Point mutants of a nanobody against a DUF6504 domain-containing protein

Target, a DUF6504 domain-containing protein from Chloroflexota: MSRFYAAGEKIAVETDEAQHPMSYIWQLQHYDVENIADHWRIDEDWWQQRLWRDYFKLTTTSGYLVLIYHDLVADNWYLQRVYD

Starting nanobody (VHH), numbered sequentially along the chain: QVQLQESGGGLVQAGGSLRLSCAASGNNFSNYHFGWYRQAPGKERELVASISTRGLTFYADSVKGRFTISRDNAKNTVYLQMNSLKPEDTAVYYCAAILRKKGVPLNLLPEGMDYWGQGTQVTVSS

Computed backbone of the complex, before any changes:
Amino acid sequence: MSRFYAAGEKIAVETDEAQHPMSYIWQLQHYDVENIADHWRIDEDWWQQRLWRDYFKLTTTSGYLVLIYHDLVADNWYLQRVYD
Amino acid sequence: QVQLQESGGGLVQAGGSLRLSCAASGNNFSNYHFGWYRQAPGKERELVASISTRGLTFYADSVKGRFTISRDNAKNTVYLQMNSLKPEDTAVYYCAAILRKKGVPLNLLPEGMDYWGQGTQVTVSS
């Protein structure tokens, strides 16, 4: 069973030089990224209100699989899904 | 094990600045997650800021933009730069640490910390 957050929950993320996530803080807990399993970018509605996001499906060293994204318009990070 | 000693507290006018230091003694400084916490009279100890082993910082909403946590692994010291101080920032400030544990998320609330300093008083007058 997974937890899905349609609007996403805002998180703090540490990135490397390539803007890939290395760790994040969610619900007052700090998680280290183990592996990035998938990475894709969406860029939609460029003619009106741009939806521009980098998605990362990743594993943590604590054993979670999560989906996070970087909102490239607002420069904020969000956690959208925790795969149970 | 680590022992923590805070310094730099004192009395300051509203709008002023202070820099707190947390000197850590013992081995393995670079592998500790650190936080600054505060406790005002009659209130529970609350998280102010934290810094991971890799330098990821987190701030309570009440201090974001005014306070900066940092660490210096060469000097085994953690800092809290406090700017634009307000009377509501008056509290005893504590440095705390926990050794990073592989495979376990770190709880940033006070109960998630293993080692504590003695605290340093910060008083902000209007």
């Amino acid at each position: 069973m997974s937890r899905f957050y349609a609007a996403g929950e805002k998180i703090a993320v540490e990135t490397d030089e390539a803007q890939h996530p290395m760790s994040y803080i969610w619900q007052l807990q700090h998680y280290d990224v183990e592996n990035i399993a998938d990475h894709w970018r969406i860029d939609e509605d460029w003619w009106q209100q741009r939806l521009w996001r980098d998605y990362f499906k990743l594993t943590t060293t604590s054993g979670y699989l999560v989906l996070i994204y970087h909102d490239l318009v607002a420069d904020n990070w969000y956690l959208q899904r925790v795969y149970d | 094990q680590v022992q923590l000693q805070e310094s730099g507290g004192g009395l300051v006018q509203a709008g002023g600045s202070l820099r707190l230091s947390c000197a850590a003694s013992g081995n393995n400084f670079s592998n500790y997650h650190f936080g600054w916490y505060r406790q005002a009279p009659g209130k529970e100890r609350e998280l102010v800021a934290s810094i991971s082993t890799r330098g990821l910082t987190f701030y309570a909403d009440s201090v974001k933009g005014r306070f900066t946590i940092s660490r210096d692994n060469a000097k085994n010291t953690v800092y809290l730069q406090m700017n634009s101080l307000k009377p509501e920032d008056t509290a005893v400030y504590y440095c705390a640490a926990i050794l990073r544990k592989k495979g376990v998320p770190l709880n940033l609330l006070p109960e998630g910390m293993d080692y504590w300093g003695q605290g340093t008083q910060v008083t902000v007058s209007s």

All structures were generated by a model, and the effects on binding were predicted from those structures rather than measured.

1. For R100V, in the binder's CDR3, the model expected binding to fall relative to the starting design. A long, positively charged side chain gave way to a short, branched hydrophobic one. Neither version could be placed reliably on the target, so no particular contact accounted for the decline. The starting design remained the running best.

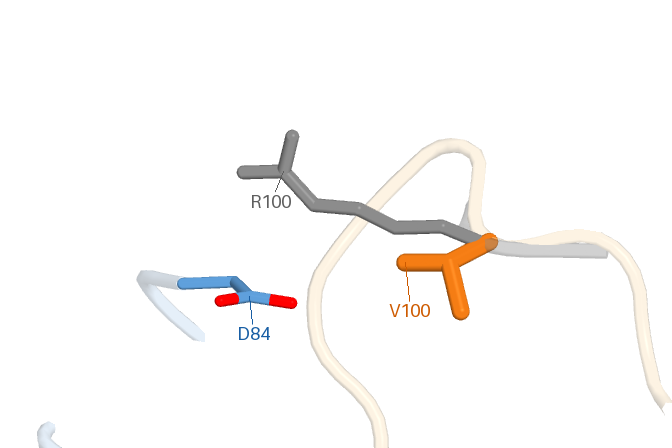
R100V near target D84, with the old binder laid onto the new pose; in all close-ups the old side chain is gray, the new one orange and target residues blue. In every panel, a dashed line is a polar contact in that particular model; the description keeps to bonds found in a majority of the models.

2. The predicted result of L56Y, in CDR2, was poorer binding. Tyrosine put a larger aromatic ring and a polar hydroxyl in place of leucine's aliphatic branch. The binding mode was uncertain before and after, leaving the cause unresolved, and the mutation was dropped.

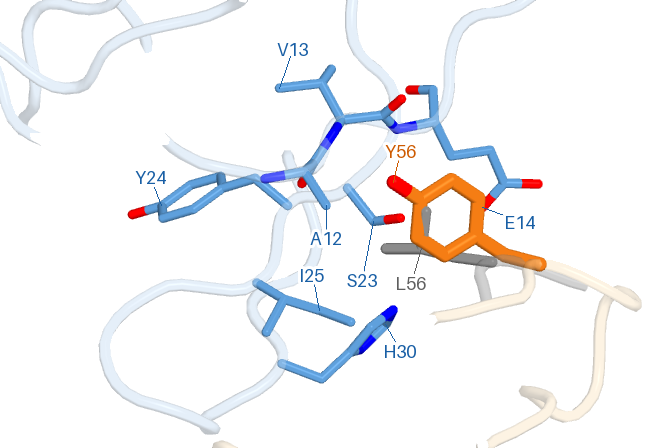
L56Y with target residues A12, V13, E14, S23, Y24, I25 and H30.

3. After F58Q, also in CDR2, the binder was predicted to hold the target about as tightly as the running best did. The glutamine rested against I25 on a target strand, whereas the phenylalanine's contacts could not be assigned with confidence. This more definite placement brought no advantage, and F58 stayed.

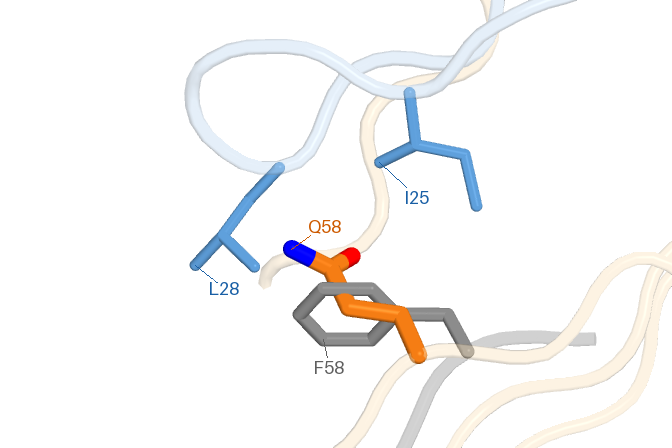
F58Q with target residues I25 and L28.

4. When N107M was tried in CDR3, modelled binding held steady. A short polar amide became a longer, flexible, nonpolar side chain, but the position of the nanobody on the target remained unsettled. The running best did not change.

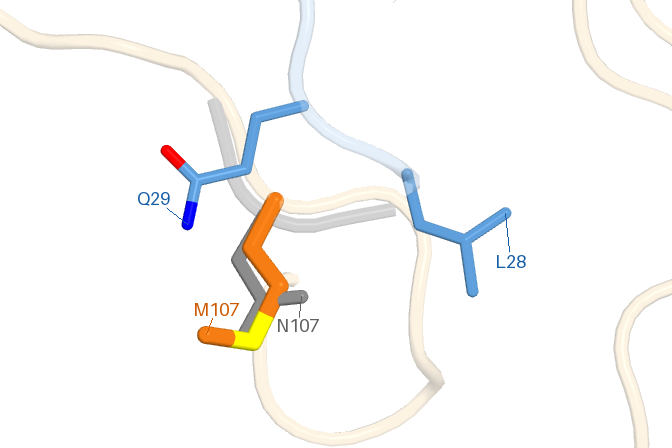
N107M with target residues L28 and Q29.

5. N107Y, at the same position, tended to worsen predicted binding. Again there were no trustworthy contacts to compare. Since methionine had been tolerated, the bulk of a rigid ring may have been harder to accommodate than a flexible chain. N107 was retained.

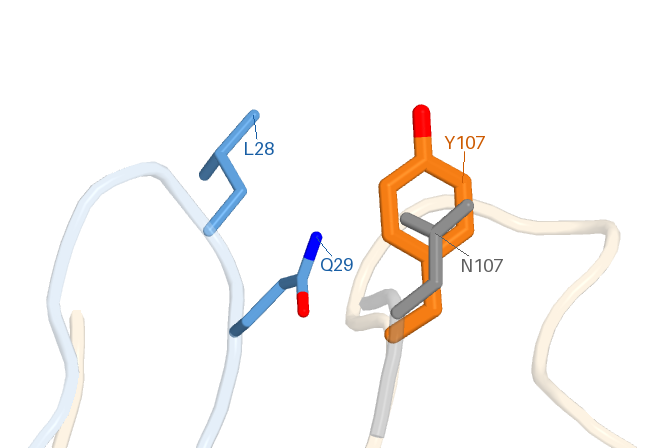
N107Y with target residues L28 and Q29.

6. For L109R, in CDR3, the model expected binding to rise. The complex now adopted a credible arrangement, with the arginine lying against L28 in a target loop. Arginine can offer its aliphatic stem to a hydrophobic neighbour while keeping its charged tip in water, which may have suited this spot. The mutant became the running best.

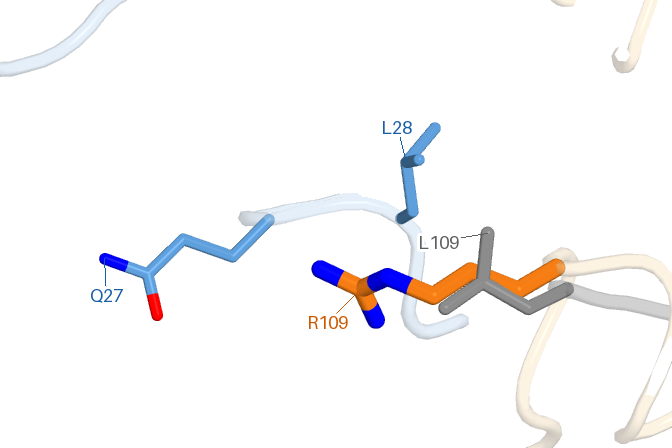
L109R with target residues Q27 and L28.

7. The prediction for R100Y was that binding would be unaffected. In the running best, binder R100 formed a salt bridge with target D32; the tyrosine instead hydrogen-bonded to D32 and leaned against it. Elsewhere, binder K64 came close to the like-charged target K10. Given the earlier result with valine, position 100 seemed to prefer a long side chain with a polar end, charged or not. R100 was kept.

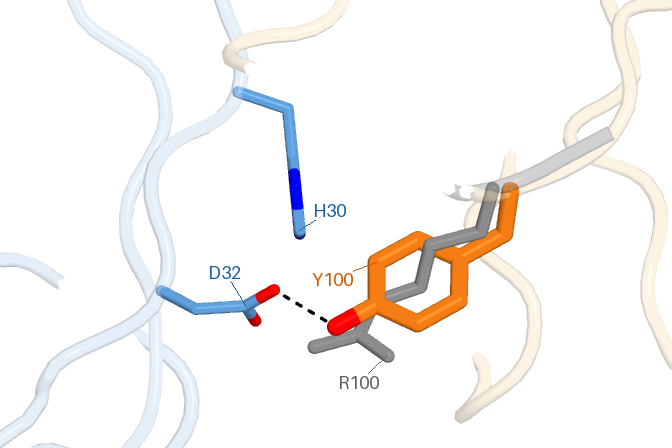
R100Y with target residues H30 and D32.

8. After R109Q, the binder was predicted to grip the target more loosely than the running best did. Glutamine contacted target L28 just as arginine had, so the contacts did not explain the difference. Because arginine had now outperformed both leucine and glutamine, its longer reach or positive charge probably mattered. R109 remained.

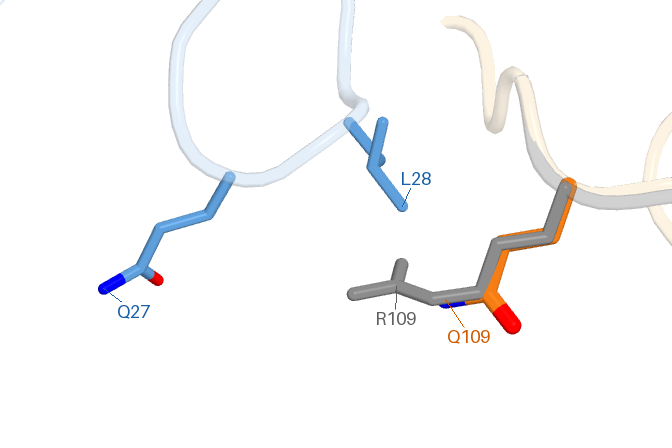
R109Q with target residues Q27 and L28.

9. When S52R was tried in CDR2, modelled binding dropped sharply. The small serine had sat against target H30, and with arginine in its place the model no longer found a dependable binding mode. There was probably too little room here for a long, charged side chain, and the mutation was discarded.

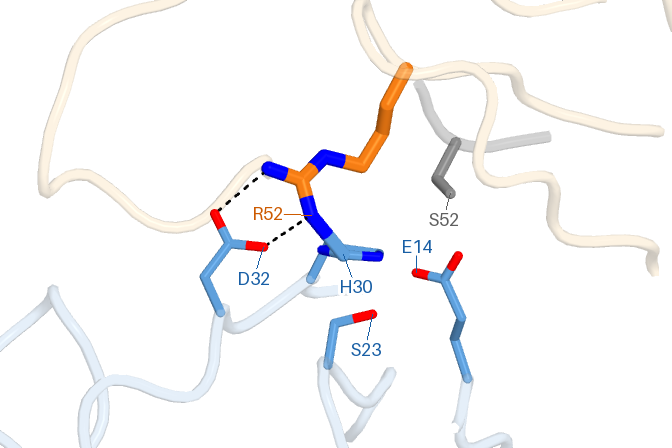
S52R with target residues E14, S23, H30 and D32.

10. L106F, in CDR3, tended to weaken predicted binding. The main-chain hydrogen bond between this position and target H30 survived, and the new ring also lay against H30. However, binder H33 lost contact with target H30, binder L56 with target Y24, and binder P105 with target Y31. The larger side chain may have gained its own contact by displacing other parts of the interface. L106 was kept.

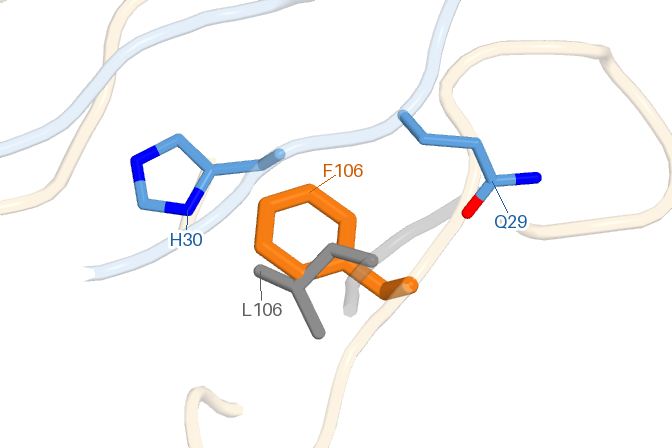
L106F with target residues Q29 and H30.

11. For S50Y, in CDR2, the model expected binding to rise substantially. Serine had only grazed target I25, whereas tyrosine lay against both I25 and H30 and hydrogen-bonded to H30. It apparently filled an underused space, with a ring suited to the isoleucine and a hydroxyl suited to the histidine. Binder L56 also shifted its contact from target Y24 to H30, and binder H33 no longer touched H30. The Y24 and H33 contacts thus appeared dispensable. The mutant, carrying S50Y+L109R, became the running best.

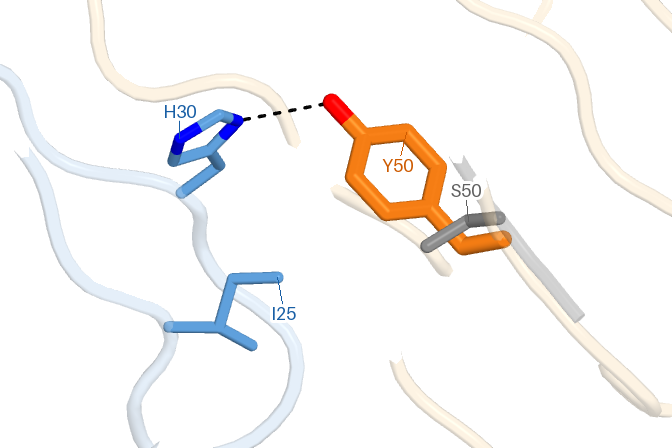
S50Y with target residues I25 and H30.

12. The predicted result of F58G was much poorer binding. In the running best, the phenylalanine covered target I25 and L28; without a side chain here, the nanobody could not be positioned with any certainty. Loss of that hydrophobic cover, added backbone flexibility, or both could have been responsible. F58 was retained.

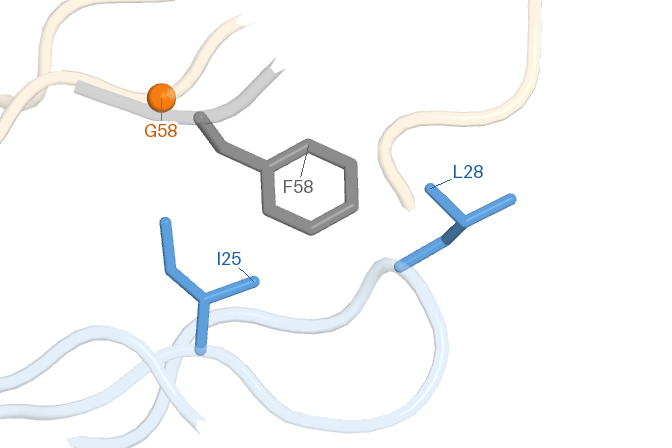
F58G with target residues I25 and L28.

13. After P105V, in CDR3, the binder was predicted to hold on about as tightly as the running best did. Proline had contacted target Y31 and S62, while valine kept Y31 and exchanged S62 for Q29. A similarly compact side chain seemed able to do the same job without proline's rigid ring. The mutation was not carried forward.

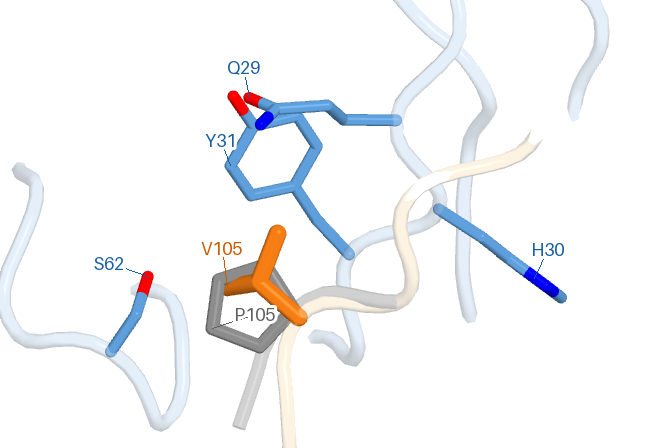
P105V with target residues Q29, H30, Y31 and S62.

14. When L56F was tried, modelled binding rose. Phenylalanine touched the same target strand residues as leucine (A12, V13, E14, I25 and H30), and its broad face may have covered them more fully. New contacts also appeared elsewhere: binder F58 reached target A12, binder N107 settled against target Q29, and binder R109 hydrogen-bonded to the backbone of target Q27. Tyrosine's poorer showing at position 56 could have reflected its hydroxyl or the absence of Y50 and R109 at that stage. The mutant, carrying S50Y+L56F+L109R, became the running best.

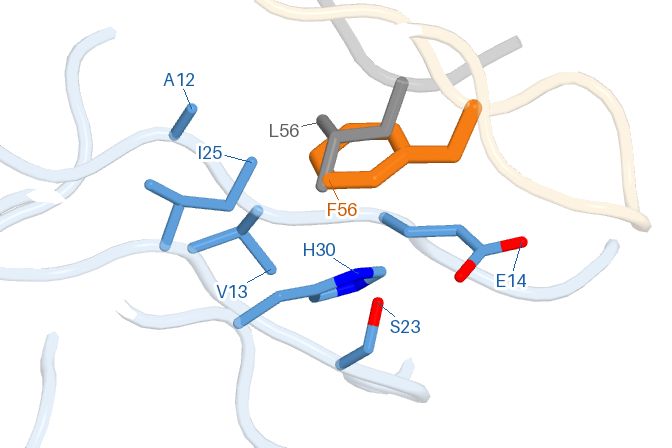
L56F with target residues A12, V13, E14, S23, I25 and H30.

15. P105T tended to leave predicted binding alone. Like valine, threonine lay against target Q29 and Y31, and its hydroxyl replaced proline's packing against target S62 with a hydrogen bond. That bond brought no net benefit, perhaps because both hydroxyls could be satisfied equally well by water. P105 stayed.

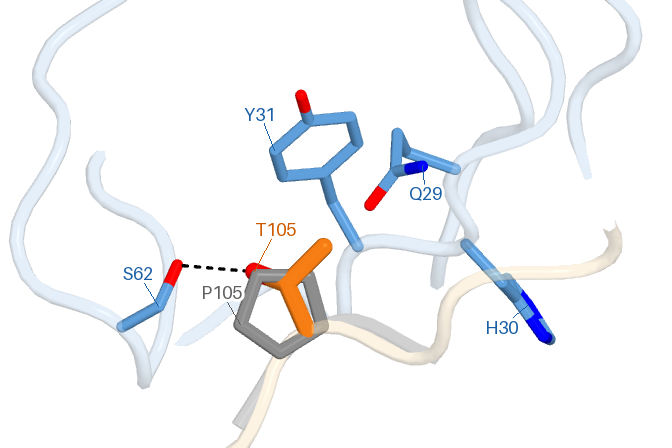
P105T with target residues Q29, H30, Y31 and S62.

16. For F58D, the model expected binding to hold. Aspartate kept the contacts with target A12 and I25 but not L28, and binder N107 lost both its hydrogen bond and its packing with target Q29. The contacts did not explain why these losses, and a charge beside a hydrophobic patch, were tolerated. The running best was unchanged.

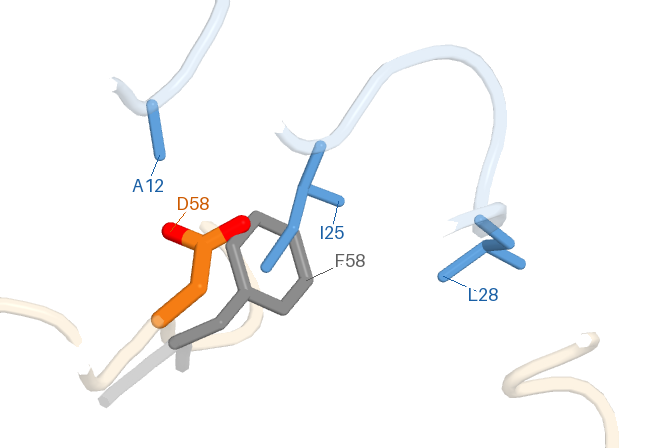
F58D with target residues A12, I25 and L28.

17. The prediction for F58L was likewise unaffected binding. Of the phenylalanine's target partners, A12, I25 and L28, leucine retained only I25. Glutamine, aspartate and leucine had all reached I25 and been tolerated, whereas glycine had not, suggesting that having a side chain there mattered more than its chemistry. F58 was kept.

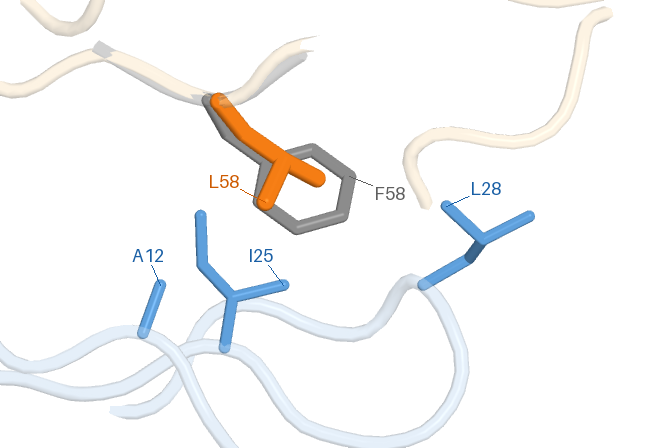
F58L with target residues A12, I25 and L28.

18. After F56N, the binder was predicted to hold the target far more loosely than the running best did. Asparagine touched and hydrogen-bonded to target E14 but gave up A12, V13, I25 and H30. Binder R54 also lost its salt bridges with target E14 and D32, and binder N107 its hydrogen bond to target Q29. A small polar residue apparently could not replace a broad nonpolar surface that may also have held R54 in position. F56 remained.

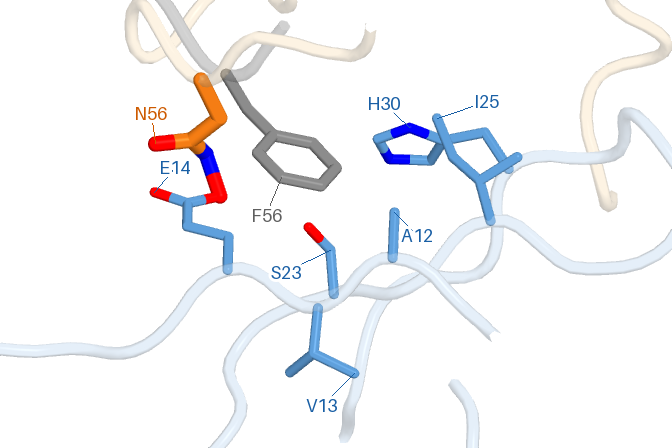
F56N with target residues A12, V13, E14, S23, I25 and H30.

19. When G103L was tried in CDR3, modelled binding held steady. Like glycine, leucine only brushed T61 and S62 in a target loop, although binder K102 gained a backbone hydrogen bond to T61. The position seemed to lie at the rim of the interface, where extra bulk made little difference. The mutation was not adopted.

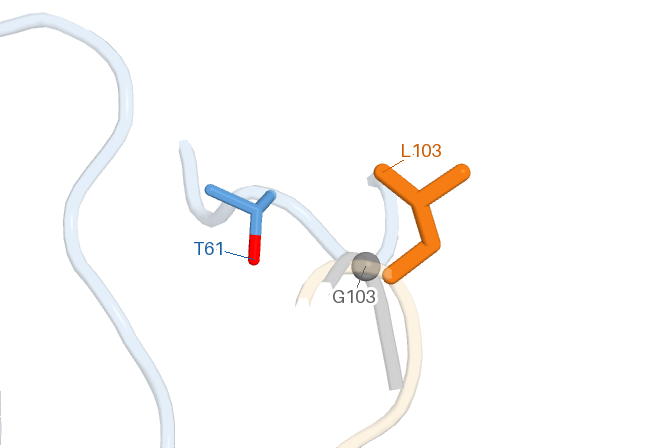
G103L with target residue T61.

The best design overall was mutant 14, S50Y+L56F+L109R. It was predicted to bind far better than the starting nanobody and, unlike it, had a confidently modelled interface.

Final sequence: QVQLQESGGGLVQAGGSLRLSCAASGNNFSNYHFGWYRQAPGKERELVAYISTRGFTFYADSVKGRFTISRDNAKNTVYLQMNSLKPEDTAVYYCAAILRKKGVPLNLRPEGMDYWGQGTQVTVSS

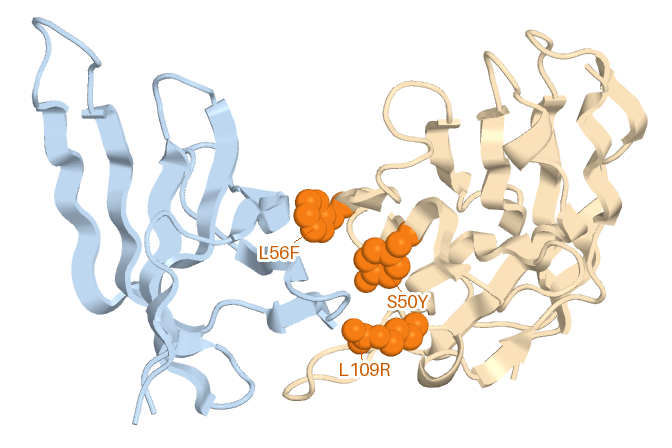
The whole final complex, with the target in pale blue, the binder in pale orange and the side chains that differ from the start as orange spheres.

The predictions favored a binder that covered the target's strand surface around I25 and H30 with aromatic residues from CDR2. Binder position 50 did best with tyrosine, which combined packing with a hydrogen bond to H30, and position 56 with phenylalanine, spread across target A12, V13, E14, I25 and H30. Position 58 appeared to need a side chain reaching I25, though not necessarily an aromatic one. Alongside these, binder R54 paired with the acidic target residues E14 and D32, although it was never itself mutated.

CDR3 ran along the target from Q27 to Y31. Binder L106 and L108 made main-chain hydrogen bonds with target H30 and L28, respectively, and L108 also lay against I25 and L28. Arginine was preferred at binder position 109, where it met target L28 and the backbone of Q27. Position 105 accepted any of the compact residues tried against target Y31, position 103 tolerated leucine, and position 100 accepted arginine or tyrosine facing target D32.

The predictions argued most strongly against arginine at binder position 52, asparagine at 56 and glycine at 58. They also disfavored phenylalanine at 106, glutamine at 109 and, in the poorly defined starting complex, valine at 100 and tyrosine at 56 or 107. Added bulk or hydrogen bonds were not reliably helpful in themselves; the largest predicted gain came from filling the space beside target I25 and H30 with a side chain suited to both.